Substitutions in a minibinder against Succinivibrio ribosome silencing factor

The target is ribosome silencing factor from Succinivibrio.

Target sequence: MQTENHNTENLLERCLSILSDSKAHDIVNIDVSKASSLCDNAVICTGTSNRHVSAIAKRLEDKLYEYGYKHITLSGEQTGEWVIADLGEVMVHIMQDEVRRRYELDDLFNCMALGEA

Starting minibinder: QREEDELFLIDAEKELKKAKTLKELFEIAKKGIDYIGKQPNFAELMKEFAEIFNKVKADILEREANQ

Co-folded model of the target and the binder:
Amino acid sequence: MQTENHNTENLLERCLSILSDSKAHDIVNIDVSKASSLCDNAVICTGTSNRHVSAIAKRLEDKLYEYGYKHITLSGEQTGEWVIADLGEVMVHIMQDEVRRRYELDDLFNCMALGEA
Amino acid sequence: QREEDELFLIDAEKELKKAKTLKELFEIAKKGIDYIGKQPNFAELMKEFAEIFNKVKADILEREANQ
């Protein structure tokens, strides 16, 4: 039985669930806690359009506020090409497929997590 | 803040281009990403940084493939 002191796991689990419910594609969770001082997990997912990317980001913000997470910062929501949600321990990248392939962010964070090339 | 971000990107490109191996590139990149994550415009900075990073990465990979 999990204790109340596992808030990081709850945030990550809730984040992944909200993204799935929002129909985000190709959801990837990368543990970067050993490589980054900013967050423990980088989560990357894909929206099918700029409108869908923005909607995913909004739903994520709204649902997490309902859970009591008040310190959520969104960036890039205006264009919907690439939205970054800073949740504290978790940083979420919501991208259109073309943008995700162009910037190769999955590869960057995977290499950071391994600590080696 | 904007002026600091522009100076960061100029310096980051310079530092990333010093890397000769992928391992070196990732070590330099870790520092850049830590800086970016503390900035109020981190999405825009991340896009600029990722573009530079991937260009340098491609150069390193091309060089290794020709060996």

All structures and binding effects described here were computed from models, and none was measured.

Trial 1. The first substitution was Lys57Leu, in the binder's third helix. The starting design had no reliable placement on the target, so Lys57 had no partners that could be named. The predicted effect on binding was negative, and the starting sequence remained the working design. The variant could not be placed reliably either, which left no contacts to explain the result.

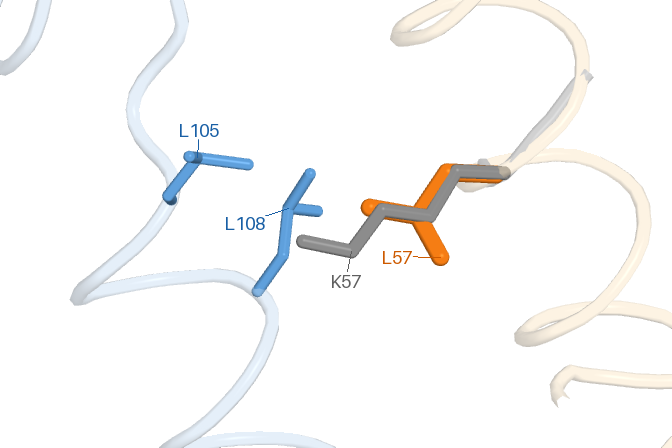
Lys57Leu near target Leu105 and Leu108, with the old binder laid onto the new pose, the old side chain in gray, the new one in orange and target residues in blue. Each close-up shows one of several predicted models, with close polar atoms joined by dashes; the text follows the consensus of the predictions, so the two can differ.

Trial 2. Phe26Met/Met46Arg exchanged an aromatic ring in the second helix for a flexible chain and put a positive charge in the third. Neither original residue had known contacts. This variant was predicted to bind more weakly and was set aside. Its position on the target was still uncertain, so the loss could not be traced to either substitution.

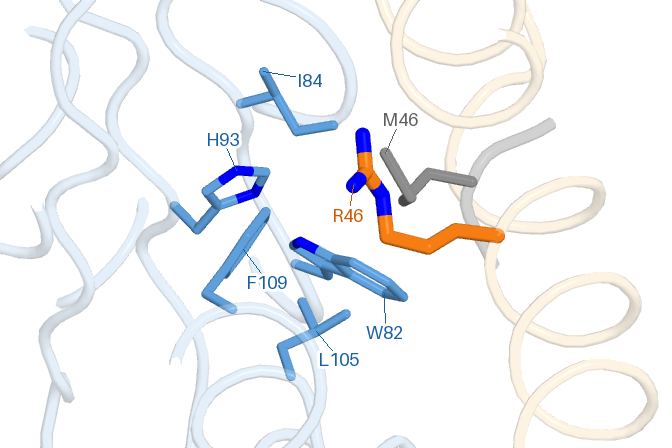
Met46Arg with target Trp82, Ile84, His93, Leu105 and Phe109.

Trial 3. Ala50Leu enlarged a small side chain in the third helix, again with no established contacts to start from. It was predicted to improve binding and was adopted into the working design. The binder now took up a credible position, with Leu50 lying against target Trp82 and Tyr103. Leucine probably covered aromatic surface that a lone methyl group could not reach, giving the helix a hydrophobic foothold.

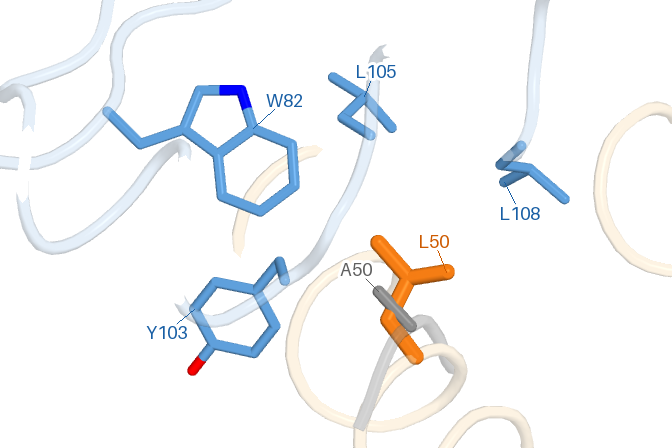
Ala50Leu with target Trp82, Tyr103, Leu105 and Leu108.

Trial 4. Phe26Val/Glu27Gln altered neighboring positions in the second helix. Phe26 had rested on target Leu108 and Cys111, while Glu27 only grazed target Gly115. The pair was predicted to stabilize the complex, and both substitutions were carried forward. Val26 kept the partners of the phenylalanine and added target Met112, while Gln27 stayed at the fringe. The compact valine may have fitted this nonpolar helical surface better, although removing the charge at 27 could also have contributed.

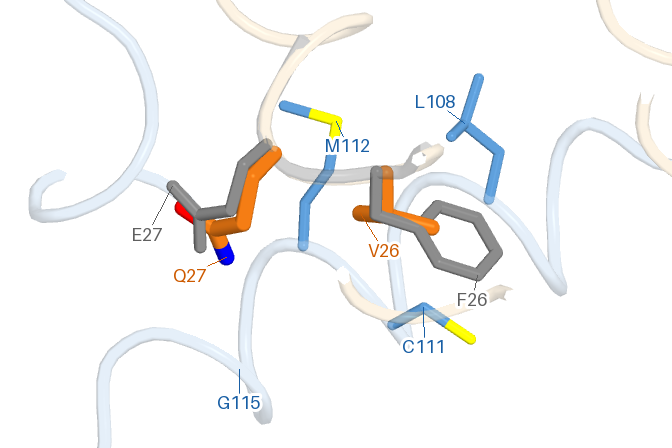
Phe26Val/Glu27Gln with target Leu108, Cys111, Met112 and Gly115.

Trial 5. Asp34Phe placed an aromatic ring where the binder's aspartate had hydrogen-bonded to Ser36 and Ser37 in a target loop. The variant was predicted to bind much more weakly and was discarded. It no longer had a well-defined position on the target. A phenyl ring cannot replace a carboxylate as a partner for serine hydroxyls, so it probably removed a polar attachment while adding bulk that the loop could not readily accommodate.

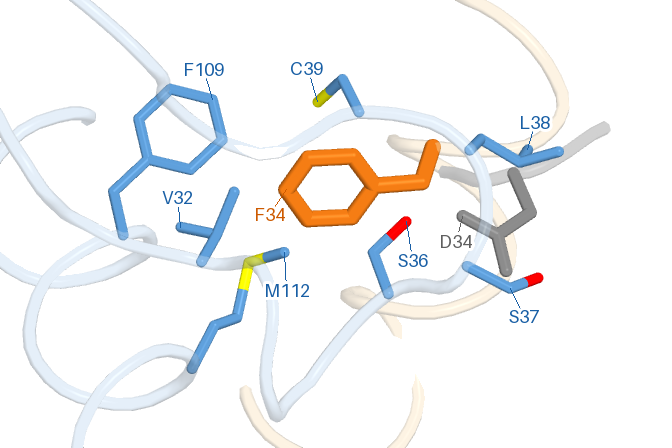
Asp34Phe with target Ser36, Ser37, Leu38 and Met112.

Trial 6. Ala43Val added branching to a third-helix residue that sat against target Ser75 and Ile84 and made a backbone hydrogen bond with Ser75. The predicted effect was strongly positive, and Val43 joined the working design. Valine preserved those interactions and extended to target Gly76 and Trp82. Elsewhere, binder Asp34 lost its bond to target Ser36, and binder Phe42 lost touch with target Ser75. The extra methyl groups seem to have filled a hollow on the target's strands well enough to outweigh these losses.

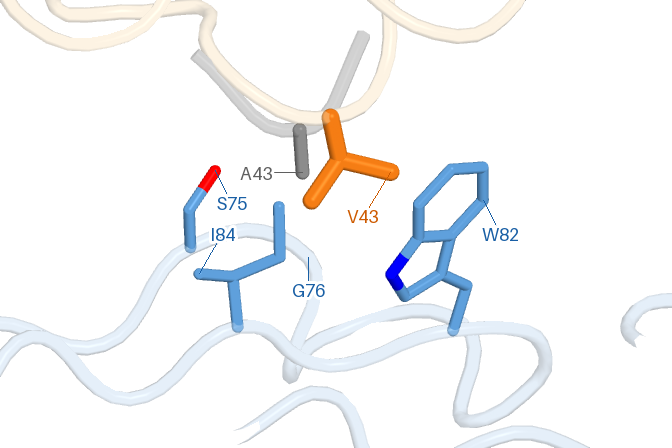
Ala43Val with target Ser75, Gly76, Trp82 and Ile84.

Trial 7. In Asp34Leu/Phe42Trp, the outgoing aspartate had been hydrogen-bonded to the side chain and backbone of target Ser37, and the phenylalanine had lain on target Ile84 and Met91. Together the substitutions were predicted to impair binding severely, and neither was kept. Leu34 gave up the hydrogen bonds and leaned on target Leu38, which binder Lys38 stopped covering. Trp42 kept the old partners and also reached target His93. Losing the polar link to the serine loop would fit trial 5, but the larger ring at 42 may have shared the blame.

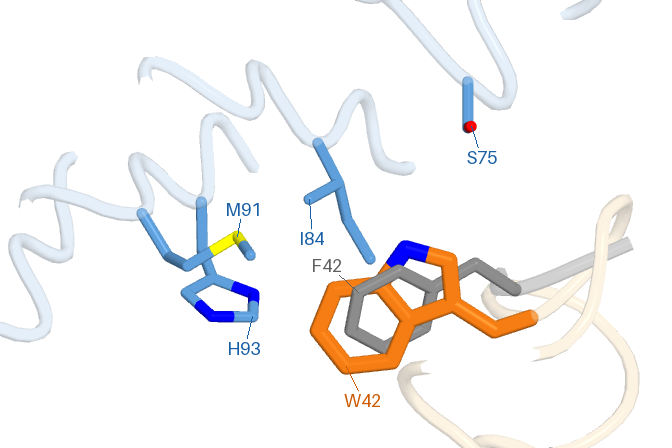
Phe42Trp with target Ser75, Ile84, Met91 and His93.

Trial 8. Lys38Glu/Met46Ala reversed one charge and shortened one hydrophobic side chain. Binder Lys38 had lain against the target's Leu38, and Met46 against target Trp82. A large destabilization of the complex was predicted, so the working design stayed as it was. Glu38 hardly reached the leucine, while Ala46 still touched Trp82. Lysine and methionine both offer long nonpolar stretches, and the shorter replacements probably buried less of the target, though their separate costs could not be told apart.

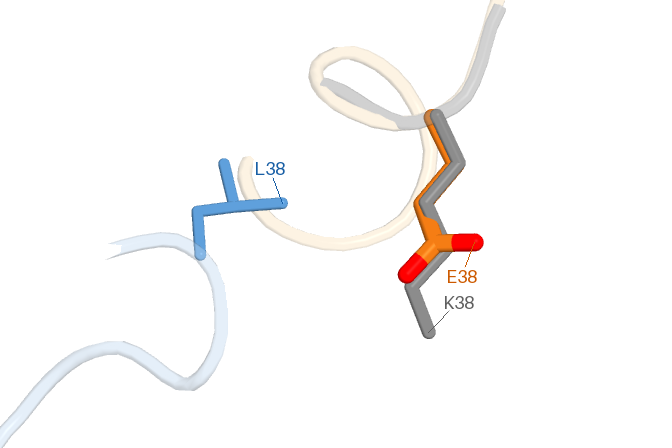
Lys38Glu on the binder, with the target's Leu38.

Trial 9. Leu22Ser/Lys57Ala involved a leucine with no persistent target contact and a lysine that now formed a salt bridge with target Glu104. The variant was predicted to bind far more weakly and was dropped. The model could no longer settle on a placement for it. Alanine cannot make the salt bridge, which was one plausible cause. Serine at 22 might also have loosened the binder's own fold, since a residue can matter without touching the target.

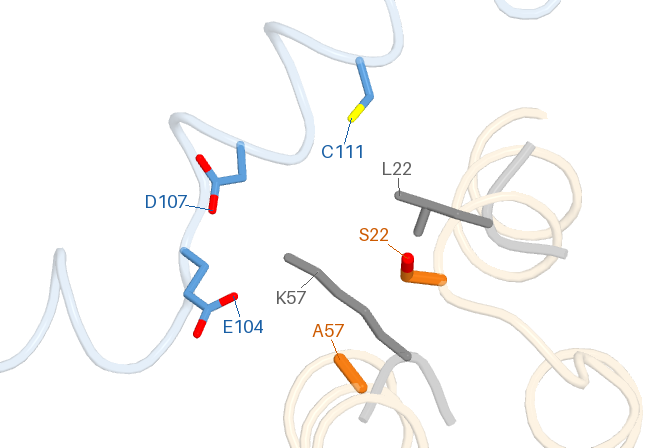
Leu22Ser/Lys57Ala with target Glu104, Asp107 and Cys111.

Trial 10. Glu51Asp/Phe53Tyr made two conservative changes in the third helix. Glu51 had formed a salt bridge with target Arg102 and rested on Tyr103, and Phe53 had contacted target Leu108. The variant was predicted to bind more tightly and became the working design. Asp51 kept the salt bridge but left Tyr103, and Tyr53 stayed on Leu108. With no new partner at either position, the contacts did not explain the gain. A shorter acid may pay less to be held in place, but neither substitution was tested alone.

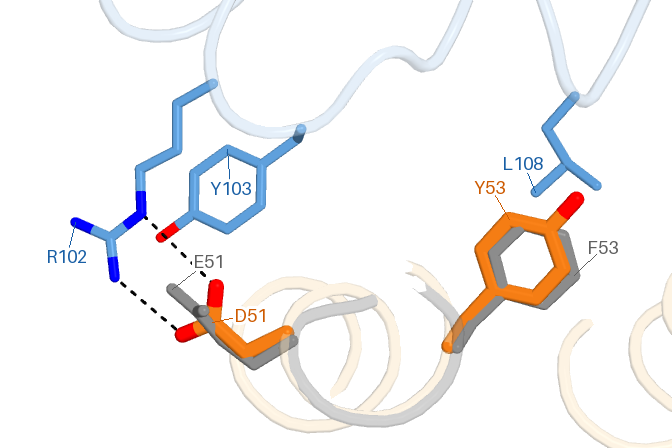
Glu51Asp/Phe53Tyr with target Arg102, Tyr103 and Leu108.

Trial 11. Lys57Trp replaced a lysine that, in the current working design, paired with target Glu104 and Asp107. It was predicted to destabilize the complex greatly and was rejected. Trp57 found no lasting partner. Binder Lys23 came to touch target Glu116, but binder Lys30 lost its salt bridge to that residue, and the backbone hydrogen bond between binder Val43 and target Ser75 disappeared. The acidic patch apparently needed a positive charge, and losing it seemed to disturb distant parts of the interface too.

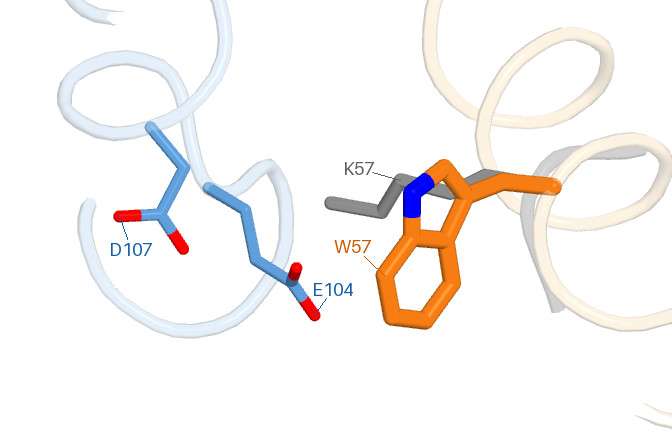
Lys57Trp with target Glu104 and Asp107.

Trial 12. Lys30Gln/Val43Ala neutralized one residue and returned another to its starting identity. Lys30 had lain along target Ala35 and Met112 and formed a salt bridge with Glu116, while Val43 had contacted target Ser75, Gly76, Trp82 and Ile84. The predicted effect was strongly negative, and the pair was not retained. Gln30 stayed on Ala35 and Met112 but traded the salt bridge for a hydrogen bond to the Ala35 backbone. Ala43 withdrew from Gly76 and Trp82, and the Asp34 and Phe42 contacts lost in trial 6 returned. Given that earlier result, removing the valine probably accounted for much of the damage, leaving the effect of Gln30 unclear.

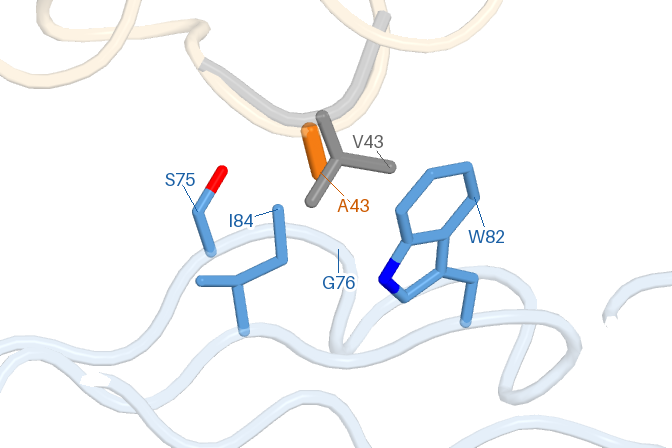
Val43Ala with target Ser75, Gly76, Trp82 and Ile84.

Trial 13. Lys38Leu/Phe42Trp changed the binder lysine that covered the target's Leu38 and the phenylalanine that lay on target Ile84 and Met91. The combination was predicted to impair binding and was left behind. Both new side chains kept the same partners, but binder Val43 lost its backbone hydrogen bond with target Ser75. The bulkier tryptophan may have nudged its neighbor out of place. However, that loss was not seen with Trp42 in trial 7, and each time a second substitution clouded the comparison.

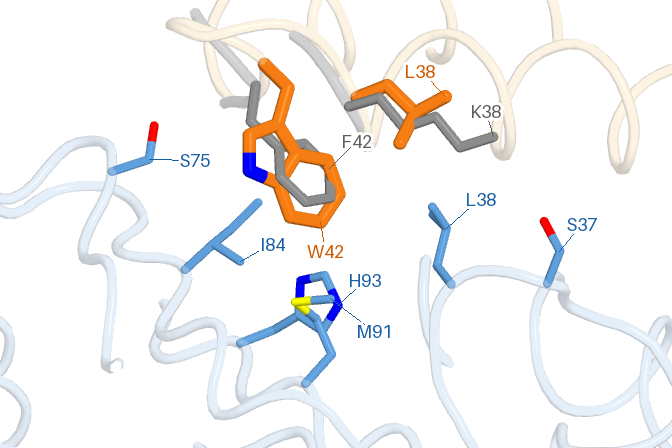
Lys38Leu/Phe42Trp with the target's Leu38, Ser75, Ile84 and Met91.

Trial 14. Leu50Arg put a long, charged side chain in place of the leucine that sat against target Trp82 and Tyr103. Much weaker binding was predicted, and the leucine stayed. The variant had no dependable position on the target, much like the designs with Ala50. Although arginine can stack on aromatic rings, burying its charge in this hydrophobic part of the interface was probably too costly.

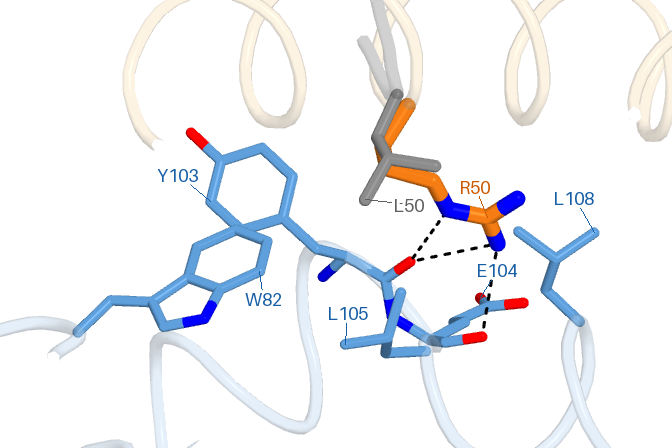
Leu50Arg with target Trp82, Tyr103, Leu105 and Leu108.

Trial 15. Lys30Phe/Asp34Ser removed two charges from the second helix. Lys30 had contacted target Ala35, Met112 and Glu116, and Asp34 had hydrogen-bonded to target Ser37. The pair was predicted to destabilize the complex and was not adopted. The binder shifted, with Phe30 settling among target Ser36, Leu38, Cys39, Met91, Phe109 and Met112, and Ser34 only brushing Leu38 and Met91. Binder Leu22, Lys23 and Lys31 picked up contacts, but Phe42 left target Met91 and Val43 left target Ser75. The new hydrophobic packing apparently did not make up for the lost polar bonds and the displaced third helix.

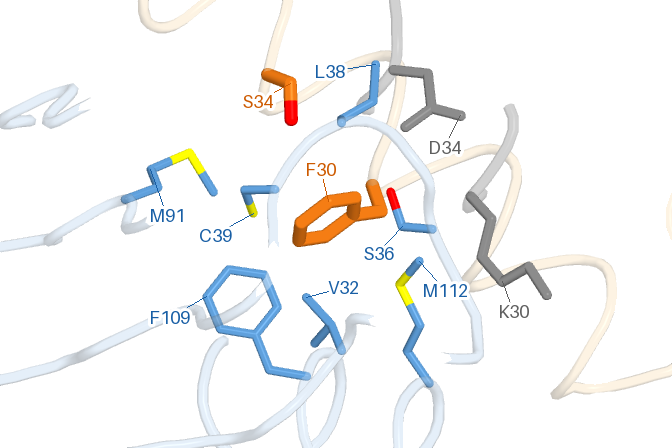
Lys30Phe/Asp34Ser with target Ser36, Leu38, Cys39, Met91, Phe109 and Met112.

Trial 16. Leu50Val shortened the side chain touching target Trp82 and Tyr103 while keeping it nonpolar. Predicted binding was essentially unchanged, and the working design kept Leu50. Val50 contacted only Tyr103, which binder Asp51 now touched as well, and the salt bridge from binder Lys30 to target Glu116 was lost. Taken with the alanine and arginine results, this suggested that position 50 needed a moderately sized hydrophobic group, but that reaching Trp82 from there was optional. The Lys30 salt bridge also appeared dispensable in this setting.

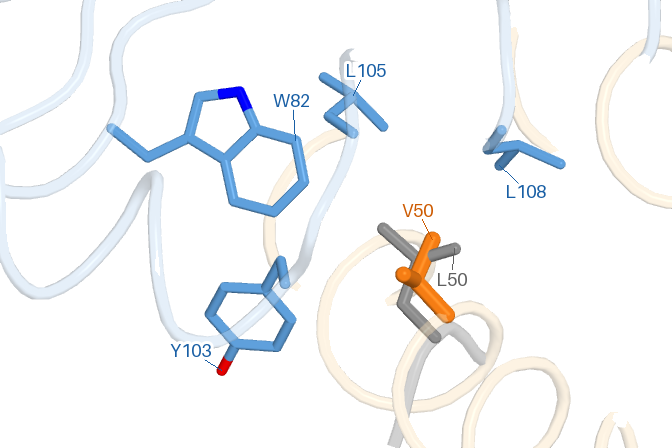
Leu50Val with target Trp82, Tyr103, Leu105 and Leu108.

Trial 17. Gly37Val added a branched side chain in the second helix, where the binder's glycine had made only glancing contact with target Leu38. It was predicted to impair binding greatly, so the glycine was kept. Val37 pressed against target Leu38 and Met91, while binder Asp34 lost its hydrogen bonds to target Ser37 and moved onto Leu38. Binder Lys30 exchanged its salt bridge with target Glu116 for a bond to the backbone of target Ala35. The valine probably acted as a wedge, gaining local packing at the expense of the neighboring polar interactions.

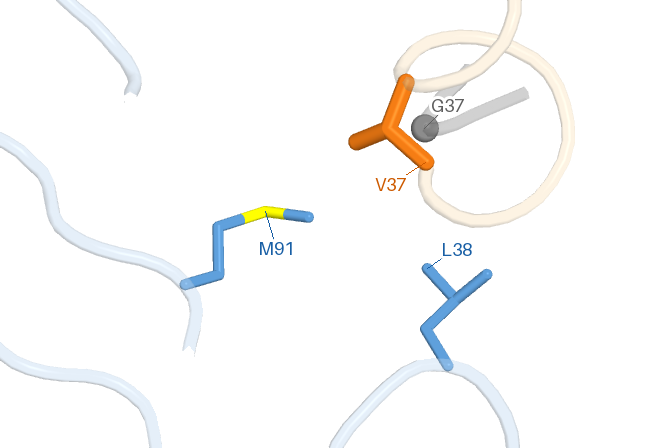
Gly37Val with target Leu38 and Met91.

Trial 18. Lys57Tyr offered a ring bearing a hydroxyl group in place of the lysine that formed salt bridges with target Glu104 and Asp107. The predicted effect was negative and large, and the substitution was discarded. Tyr57 only skimmed Asp107, and binder Val43 again lost its backbone hydrogen bond with target Ser75. A neutral hydrogen-bond donor seemed a poor stand-in for the charge, in keeping with the predicted losses for the leucine, alanine and tryptophan variants at this position.

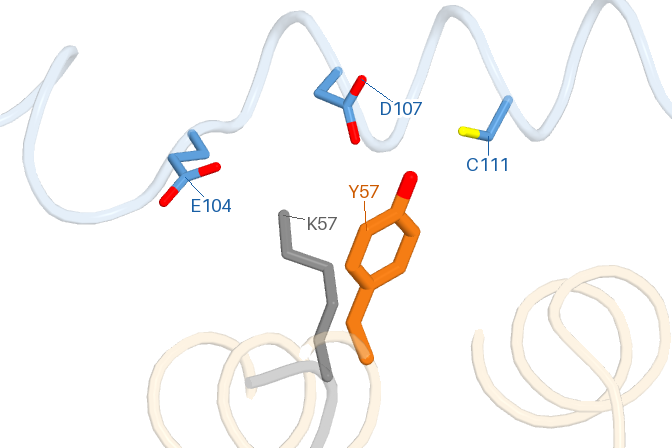
Lys57Tyr with target Glu104, Asp107 and Cys111.

Trial 19. Asp34Glu lengthened the acid that hydrogen-bonded to the side chain and backbone of target Ser37. It was predicted to leave binding about the same, and Asp34 remained in the working design. Glu34 preserved those bonds, added one to target Ser36 and lay against both serines. The extra contacts may have been offset by the cost of ordering a more flexible chain. Since the phenylalanine, leucine and serine variants all fared worse, the carboxylate seemed to matter more than its exact reach.

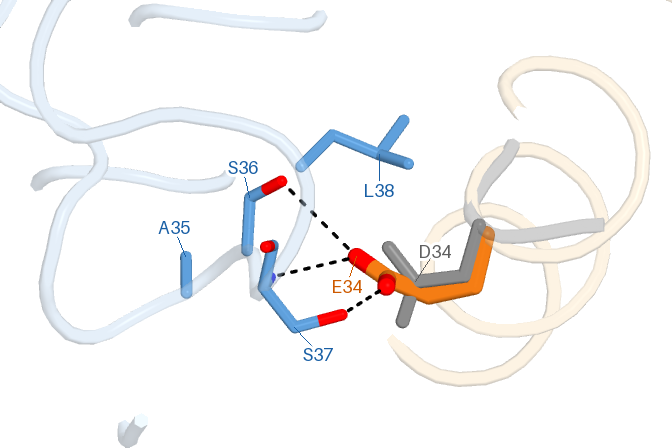
Asp34Glu with target Ala35, Ser36, Ser37 and Leu38.

The best design overall was the one reached in trial 10, carrying Phe26Val/Glu27Gln/Ala43Val/Ala50Leu/Glu51Asp/Phe53Tyr. It was predicted to bind far more tightly than the starting design, and its interface was modelled with confidence.

Final sequence: QREEDELFLIDAEKELKKAKTLKELVQIAKKGIDYIGKQPNFVELMKEFLDIYNKVKADILEREANQ

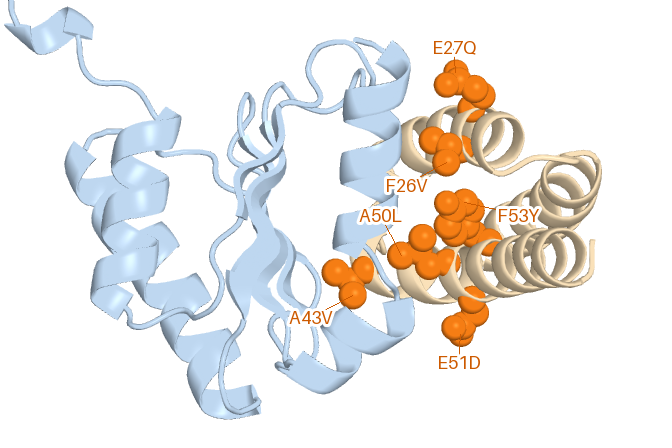
The whole final complex, with the target in pale blue, the binder in pale orange and the side chains that differ from the start as orange spheres.

For this target, the predictions favor medium-sized hydrophobic side chains along the binder's third helix. The clearest cases are valine at 43, against target Ser75, Gly76, Trp82 and Ile84, and leucine or valine at 50, against target Tyr103. Binder Phe42 and Met46 extend that surface over target Ile84, Met91 and Trp82. On the target's helical face, binder Val26, Ile33 and Tyr53 gather around Leu108, with Val26 also covering Cys111 and Met112.

Around this core, the predictions favor matched polar groups, above all lysine at 57 for target Glu104 and Asp107, and aspartate or glutamate at 34 for the loop at target Ser37. The final model also pairs binder Asp51 with target Arg102, Lys47 with target Glu81 and Lys30 with target Glu116, and bonds binder Asn54 to the backbone of target Tyr103, although the individual value of these links was not established. Beside the target's Leu38, glycine at binder position 37 and lysine at 38 fared better than the alternatives tried.

The predictions argue against uncharged replacements at 57, hydrophobic residues at 34, alanine at 43, alanine or arginine at 50, and branched bulk at 37. Tryptophan at 42, alanine at 46 and serine at 22 are also suspect, though they were seen only alongside other substitutions. Added hydrophobic contact was predicted to help where it appeared to fill available space, and to hurt where it displaced the hydrogen bonds to the serine loop.